# Mutating a minibinder against an archaeal bis(5'-nucleosyl)-tetraphosphatase

Target, archaeal bis(5'-nucleosyl)-tetraphosphatase [asymmetrical], possibly a single domain: MLKSCGAVIFHKNEERKYIILKYAWGHWGFVKGKVEEGEDDMQAVLREAEEETGLKAEQLNFIPGFTEKINYFYMHEGKRIYKEVTYFLAESSSAKVKLSYEHTDYAWLPYEEAIGIITYENDRKVLEKAENFLRGTKK

Starting binder, 83 residues: NRQEELEFLDEQMAEQFAYIFREMQRAMREAPEDVRRELEKMMPNAPQDDIHDIFDDYLGPEARARIRLYRELKRRARALRRQ

Predicted structure:
């Protein structure tokens, strides 16, 4: 019913590195959050990136042609809620991060280390697809 | 000024988040095994706001009220940033 958006974000200084965030509950994953009423997907992902990492819209260059979707569900008020997260891909011109209180750690990691630290298999598959996409476009 | 208001809202949001988080930890520790297993199944890939919904049914009235306050504070901060 409600939609969420997130982003795989990388920064390249000699080597491409991905930001991976540690959520307060202890798992590692990507920037993501709900799309609010009145927002489109891009507005939501830009807002979430700034809130969660401090990376601002002018620092992010979204890579056209990449989207990946994950479906999940949960129970709330006796109802099964089905949700979808759409992931975009962005390059950041800055590696300077300011975490929100919802996260306890972060790391900028090359692909092989990033794939190893991510907690959930669906997130690892998103990263693998992002890396393959970037290799195919020589980014 | 606007920056000072945003910093104040951020401090308030952090306070509510910390309380909610401690209550979520308590709920997980005290839950029967079947409930704990169900909560863990629902957490993958969920953004933080959905995690609060996942736990909402297992929290007491004070923690539930603080989730609502937390969400209101977020809406206010987001509206202020758009100015």
């Amino acid at each position: 019913m409600l939609k969420s958006c997130g982003a795989v974000i990388f920064h390249k200084n000699e080597e491409r590195k991905y930001i991976i965030l540690k959520y307060a509950w202890g798992h590692w994953g990507f920037v993501k959050g709900k799309v609010e009423e009145g927002e489109d997907d891009m507005q939501a992902v830009l807002r979430e990136a700034e809130e969660e990492t401090g990376l601002k819209a002018e620092q992010l260059n979204f890579i056209p042609g990449f989207t990946e979707k994950i479906n999940y569900f949960y129970m709330h008020e006796g109802k099964r809620i089905y949700k979808e997260v759409t992931y975009f891909l962005a390059e950041s011109s800055s590696a300077k991060v300011k975490l929100s209180y919802e996260h306890t750690d972060y790391a900028w990691l090359p692909y092989e280390e990033a794939i190893g630290i991510i907690t959930y298999e669906n997130d690892r598959k998103v990263l693998e697809k992002a890396e393959n996409f970037l290799r195919g476009t020589k980014k | 000024n606007r920056q000072e208001e945003l910093e104040f809202l951020d401090e308030q949001m952090a306070e509510q988040f910390a309380y909610i988080f401690r209550e979520m930890q308590r709920a997980m520790r005290e839950a029967p095994e079947d409930v704990r297993r169900e909560l863990e199944k629902m957490m993958p890939n969920a953004p933080q706001d959905d995690i609060h919904d996942i736990f909402d049914d297992y929290l007491g009235p004070e923690a539930r009220a603080r989730i609502r306050l937390y969400r209101e504070l977020k809406r206010r901060a987001r509206a202020l940033r758009r100015q």

The site combined aromatic side chains with charged patches. Binder helix 1 lay against target loop residues Ala24, Trp25, Tyr101 and Glu102. Helices 2 and 3 and their connecting loop met target Lys32, Tyr120 and the strand carrying Tyr72, Tyr74 and His76. Helix 4 reached target Glu36, Glu48 and Glu51.

All structures and effects on binding described here were computed, not measured. Each round mutated the binder and was compared with the best design so far.

## Round 1: glutamine in place of Asn45, arginine in place of Ala46, leucine in place of Arg81

These mutations were predicted to weaken binding and were dropped. Position 45 lost its backbone hydrogen bond to target Lys32, Arg46 only grazed target Tyr120, and uncharged Leu81 gave up a salt bridge to target Glu51. Either lost polar interaction could have contributed.

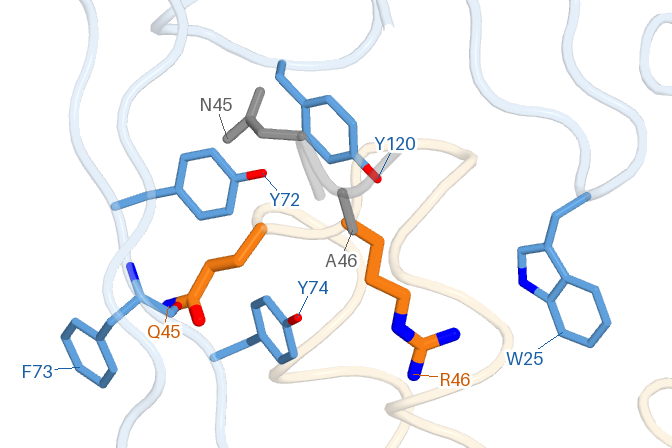
Gln45 and Arg46 (orange) and the overlaid old side chains (gray), with target Tyr72, Phe73 and Tyr120 (blue). Only one of the repeated predictions is pictured each time, with dashes for its possible hydrogen bonds; the text counts only contacts that most of the models share.

## Round 2: proline in place of Asp10, valine in place of both Met13 and Gln48

The variant was predicted to bind more weakly, so the starting design stood. Val13 and Val48 still touched target Tyr101 and Glu102, respectively, but position 10 lost its contact with that tyrosine. Proline and valine suit helices poorly and may have unsettled helices 1 and 3.

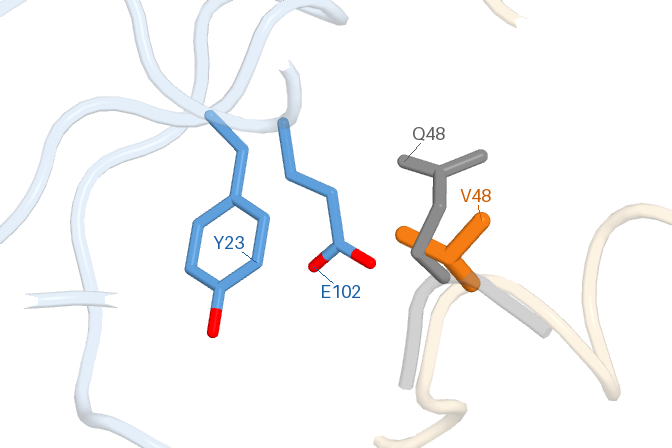
Valine in place of Gln48, with target Tyr23 and Glu102.

## Round 3: valine in place of Pro44, glutamine in place of Arg75

This pair was predicted to strengthen binding and was carried forward. Val44 rested against target Tyr120 as proline had, while Gln75 brushed target Glu36 where arginine had made no lasting contact. Binder Gln25 gained packing against target Trp25, and binder Ala46 against target Tyr72. Removing proline may have let the loop settle, although neither mutation was tested alone.

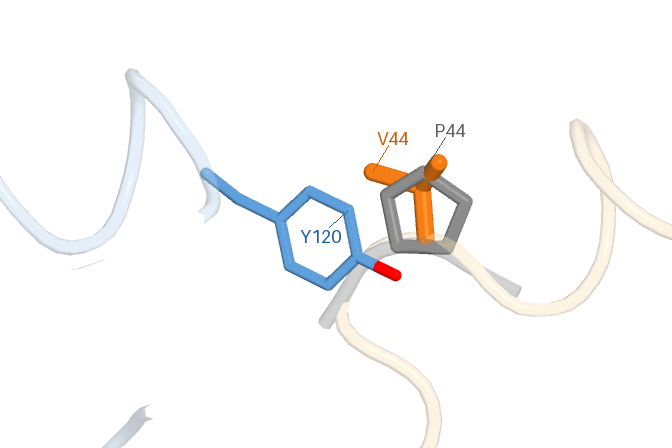
Valine in place of Pro44, with target Tyr120.

## Round 4: glutamine in place of Met42, histidine in place of Tyr70

Predicted binding hardly changed, and neither mutation was kept. Gln42 preserved methionine's packing and added a hydrogen bond to the backbone of target Met75. The shorter His70 kept a hydrogen bond to target Tyr101 but lost one to Glu102. Gains and losses may have cancelled.

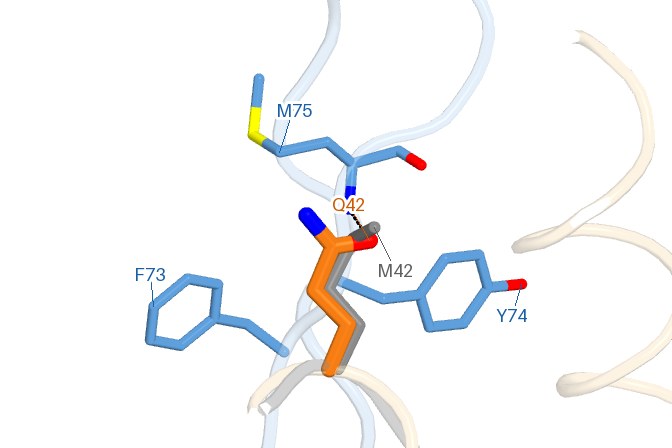
Glutamine in place of Met42, with target Phe73, Tyr74 and Met75.

## Round 5: isoleucine in place of Phe17, lysine in place of Arg78

The pair was predicted to weaken binding greatly and was discarded. Phe17 had covered target Ala24, Tyr101 and Glu102, whereas isoleucine scarcely reached the tyrosine. Arg78 had formed salt bridges with target Glu36, Glu48 and Glu51. Lysine kept only the first, plausibly because its amine spans less than arginine's broad guanidinium group.

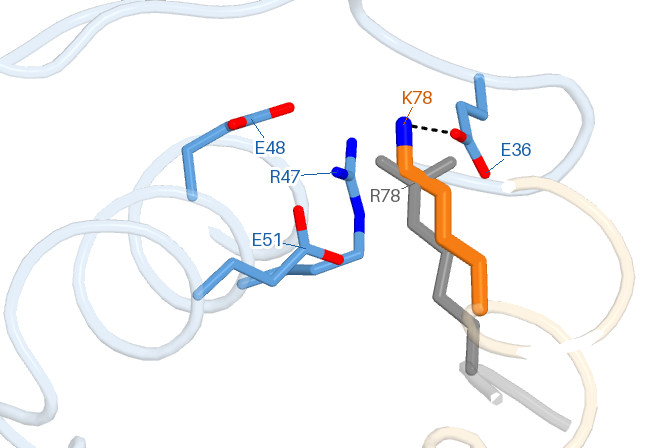
Lysine in place of Arg78, with target Glu36, Arg47, Glu48 and Glu51.

## Round 6: proline in place of Asp57, alanine in place of Gln75

Weaker binding was predicted, and both mutations were dropped. Pro57 lost aspartate's hydrogen bond to the backbone of target Glu77, and Ala75 lost a faint contact with target Glu36. Binder Asp56 also stopped bonding to target His76, suggesting that proline disturbed helix 3.

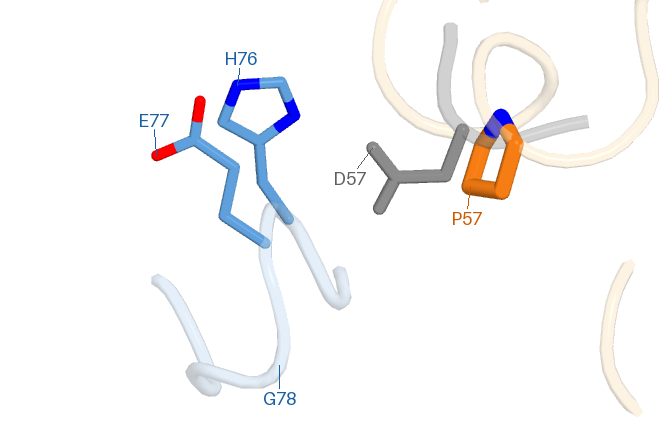
Proline in place of Asp57, with target His76, Glu77 and Gly78.

## Round 7: leucine in place of Met13, glycine in place of Val44, glutamate in place of Asp53

This variant was predicted to bind far more weakly and was rejected. Leu13 stayed against target Tyr101, but Gly44 surrendered most contact with target Tyr120. The longer Glu53 left target Tyr74 and His76 for a salt bridge with Lys34. Binder Asp50 also lost target Tyr74, so the new charge pair apparently could not offset a looser hold on the strand.

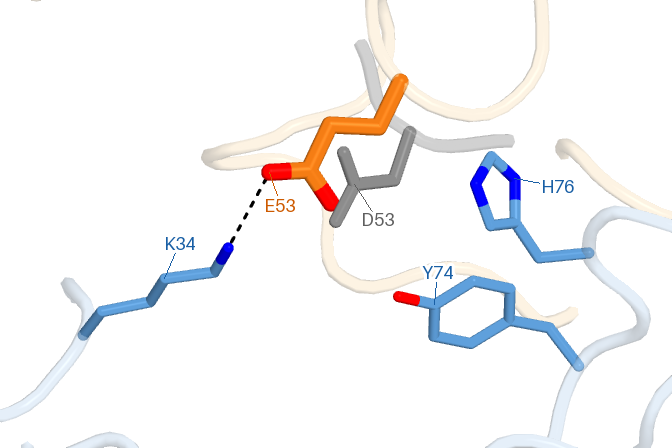
Glutamate in place of Asp53, with target Lys34, Tyr74 and His76.

## Round 8: histidine in place of Gln75, glutamine in place of Arg78

Predicted binding weakened sharply, and the pair was discarded. Neutral Gln78 still touched target Arg47 but formed none of arginine's salt bridges. His75 lost only a glancing contact with target Glu36, making the missing charge the likelier cause.

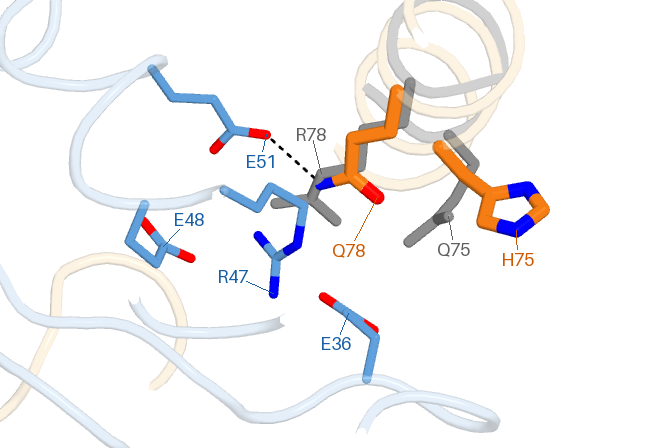
Gln78 and His75 in place of arginine and glutamine, with target Glu36, Arg47, Glu48 and Glu51.

## Round 9: leucine in place of Gln12, threonine in place of Pro47, histidine in place of Tyr70

The variant was predicted to bind more tightly and became the best design so far. Thr47 lay against target Lys32 and Gly33, where proline had met Lys32 and Tyr72. His70 bonded to target Tyr101 but not Glu102, and position 12 remained off the interface. Binder Ile51 replaced Gln25 against target Trp25. These exchanges did not clearly explain the gain.

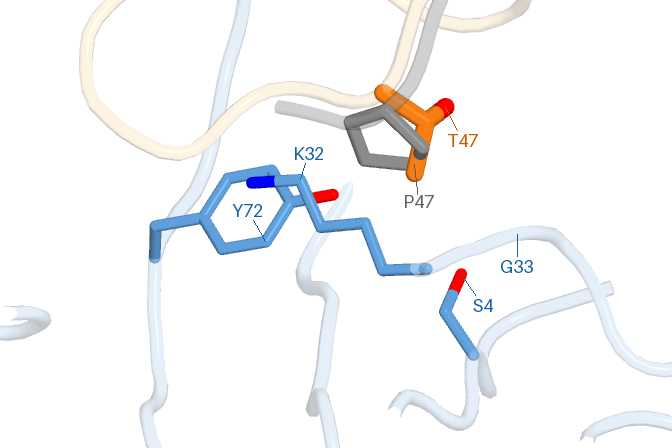
Threonine in place of Pro47, with target Lys32, Gly33 and Tyr72.

## Round 10: tyrosine in place of Phe17, aspartate in place of Ala46, histidine in place of Asp57

Together these were predicted to weaken binding greatly, and none was kept. Tyr17 retained phenylalanine's contacts, position 46 remained marginal, and His57 gained a hydrogen bond to target Glu77. However, binder Asp50 lost its hydrogen bond and packing with target Tyr72, so the harm may have been indirect.

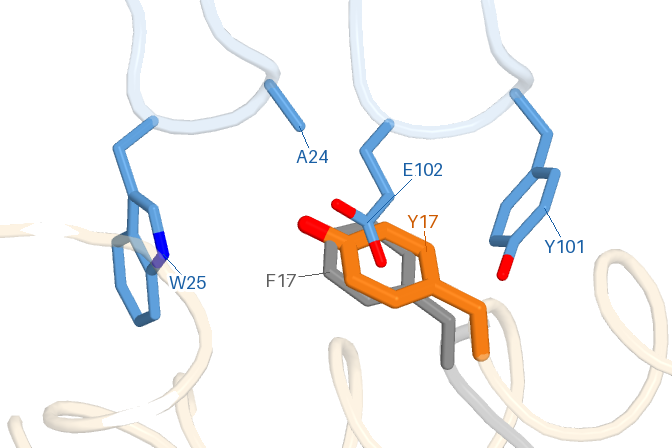
Tyrosine in place of Phe17, with target Ala24, Trp25, Tyr101 and Glu102.

## Round 11: methionine in place of both Ala14 and Asp53, glutamine in place of His70

The combination was predicted to bind more weakly and was dropped. Met14 still touched target Tyr101, while Gln70 kept its hydrogen bond there but lost the packing. Met53 preserved aspartate's packing without its hydrogen bond to target Tyr74, and binder Asp50 lost its own bond to that tyrosine. Packing alone seemed insufficient there.

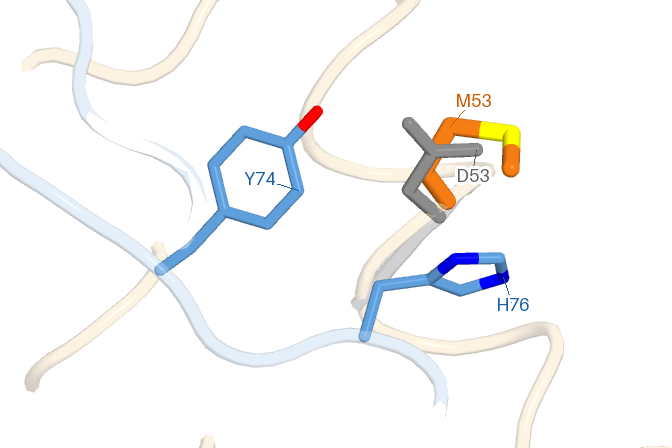
Methionine in place of Asp53, with target Tyr74 and His76.

## Round 12: methionine in place of both Phe17 and Asp50

Much weaker binding was predicted, and the pair was rejected. Of phenylalanine's partners, Met17 kept only target Tyr101. Asp50 had hydrogen-bonded to target Tyr72 and Tyr74 and paired with Lys83. Methionine, lacking the carboxylate for that network, touched target Leu2 instead.

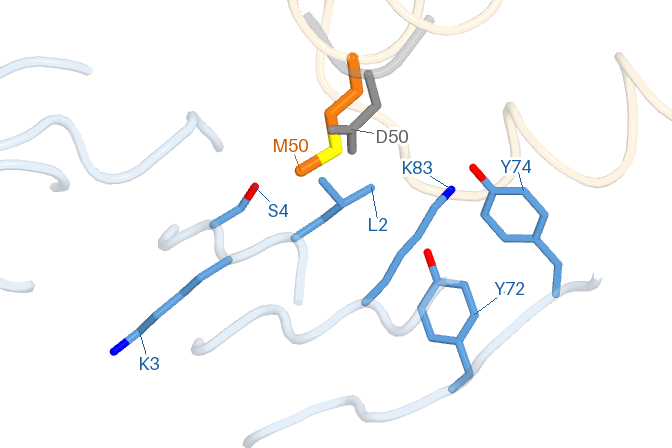
Methionine in place of Asp50, with target Leu2, Tyr72, Tyr74 and Lys83.

## Round 13: phenylalanine in place of Asp50, isoleucine in place of His70, aspartate in place of Arg78

This variant was predicted to bind far more weakly and was discarded. It could not be placed reliably on the target, so its contacts were unknown. Removing hydrogen-bonding groups at positions 50 and 70 and presenting a negative charge to the target's glutamates were all plausible causes.

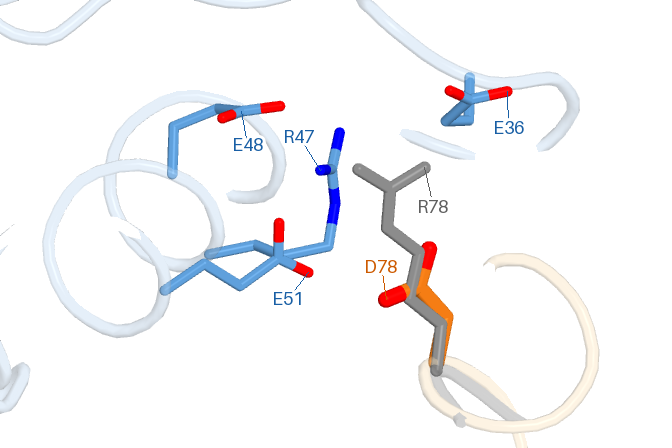
Aspartate in place of Arg78, overlaid on the earlier pose, with target Glu36, Glu48 and Glu51.

## Round 14: asparagine in place of Asp10, glutamine in place of Met42

Binding was predicted to stay about the same, and neither mutation was adopted. Position 10 still only skimmed target Tyr101. Gln42 again added a hydrogen bond to the backbone of target Met75, perhaps worth little more than the bonds to water it replaced.

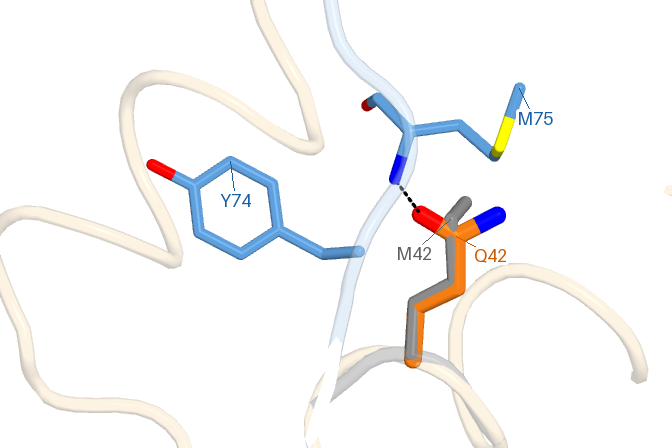
Glutamine in place of Met42, with target Tyr74 and Met75.

## Round 15: isoleucine in place of Met24, phenylalanine in place of Asp53, tryptophan in place of Arg78

These mutations were predicted to weaken binding severely and were dropped. Ile24 maintained contact with target Trp25. Phe53 kept its packing but lost the hydrogen bond to target Tyr74, and Trp78 leaned on target Arg47 and Glu50 without arginine's salt bridges. Aromatic bulk apparently could not replace polar pairing.

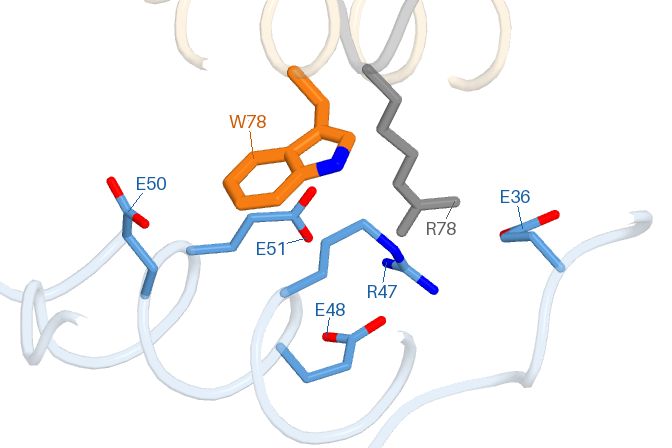
Tryptophan in place of Arg78, with target Glu36, Arg47, Glu48, Glu50 and Glu51.

## Round 16: leucine in place of Phe21, arginine in place of Gln75

Predicted binding was essentially unchanged, so the best design so far stood. Leu21 lost target Ala24 but stayed against Trp25, and Arg75 gave up glutamine's hydrogen bond to target Glu36. Neither lost contact appeared essential.

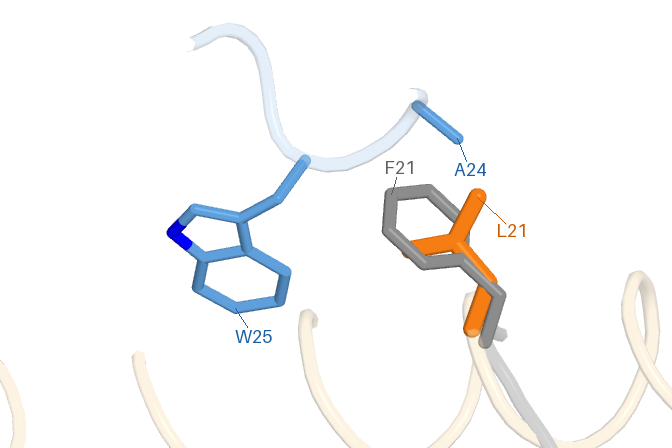
Leucine in place of Phe21, with target Ala24 and Trp25.

## Round 17: isoleucine in place of Met13, tyrosine in place of Phe17, tryptophan in place of Met42

The variant was predicted to bind more weakly and was set aside. All three positions kept their partners, and Trp42 added target Phe73. Binder Arg81 lost its salt bridge to target Glu51, but contacts at the mutated positions did not explain the decline.

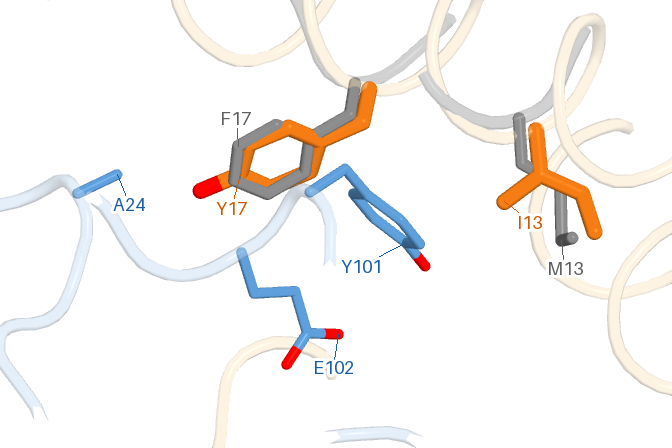
Tyr17 and Ile13 in place of phenylalanine and methionine, with target Ala24, Tyr101 and Glu102.

## Round 18: isoleucine in place of Phe17, glutamate in place of Asp49

Far weaker binding was predicted, and both mutations were rejected. Ile17 touched target Tyr101 but lost Ala24 and Glu102. Asp49 had grazed target Lys34, whereas glutamate approached the like-charged target Glu36. Reduced packing and repulsion may both have mattered.

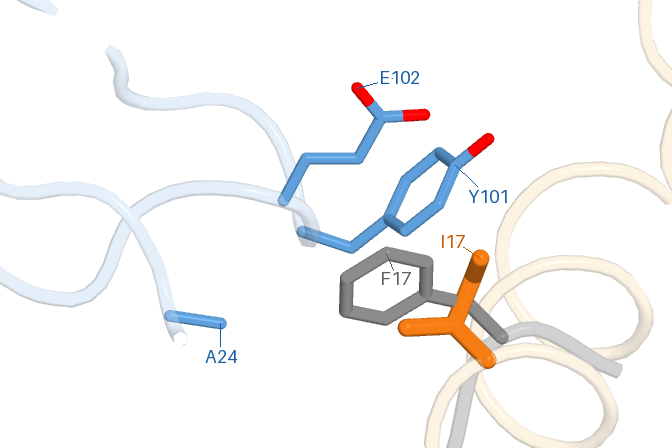
Isoleucine in place of Phe17, with target Ala24, Tyr101 and Glu102.

## Round 19: valine in place of Phe21, tryptophan in place of Val44, tyrosine in place of Asp53

This set was predicted to weaken binding greatly and was discarded. The small Val21 hardly reached target Ala24 and Trp25, while Trp44 stayed against target Tyr120. Tyr53 retained target His76 but lost the hydrogen bond and packing with Tyr74. Losses at both patches probably contributed.

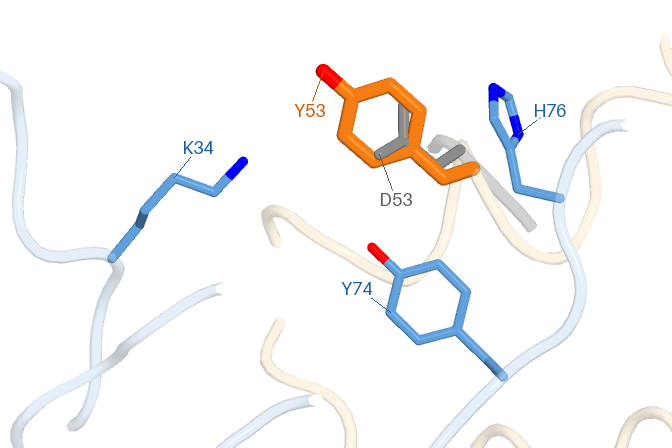
Tyrosine in place of Asp53, with target Lys34, Tyr74 and His76.

## The final design

The best design overall came from round 9: NRQEELEFLDELMAEQFAYIFREMQRAMREAPEDVRRELEKMMVNATQDDIHDIFDDYLGPEARARIRLHRELKQRARALRRQ

It carried Val44 and Gln75 from round 3, and Leu12, Thr47 and His70 from round 9. It was predicted to bind far more tightly than the starting design, with a confidently modelled interface.

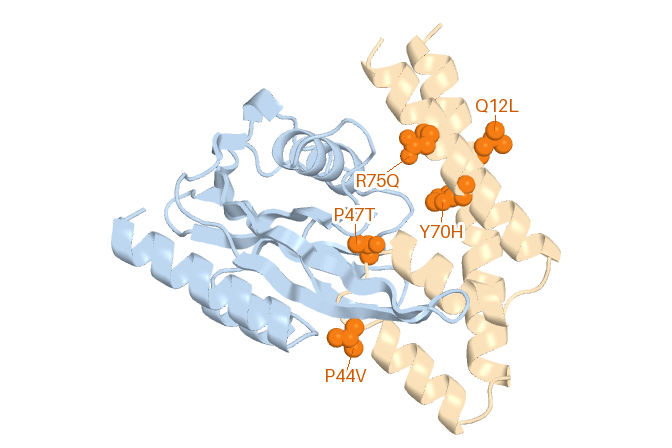
The final complex, with the target pale blue, the binder pale orange and the mutated side chains as orange spheres.

## What this target wants from a binder

Because mutations always came in groups, preferences at single positions remain inferences. The predictions favored phenylalanine at binder position 17, spanning target Ala24, Tyr101 and Glu102. They favored short carboxylates along the target strand: binder Asp50 for target Tyr72, Tyr74 and Lys83, and binder Asp53 for target Tyr74 and His76. At position 78 they favored arginine, bridging target Glu36, Glu48 and Glu51. Every variant that altered one of these four positions was predicted to bind more weakly.

Around target Trp25, the favored design placed large hydrophobic side chains: binder Phe21, Met24, Met28, Met43, Ile51 and Phe55. Leucine appeared tolerable at position 21, as did glutamine at 42. Both predicted gains included replacing a loop proline, with valine at 44 or threonine at 47.

The predictions disfavored variants that put proline into helices, shrank position 21 to valine or 44 to glycine, brought negative charge toward target Glu36, or traded polar anchors for hydrophobic bulk. Even conservative choices, such as tyrosine at 17, glutamate at 53 and lysine at 78, appeared only in variants with weaker predicted binding.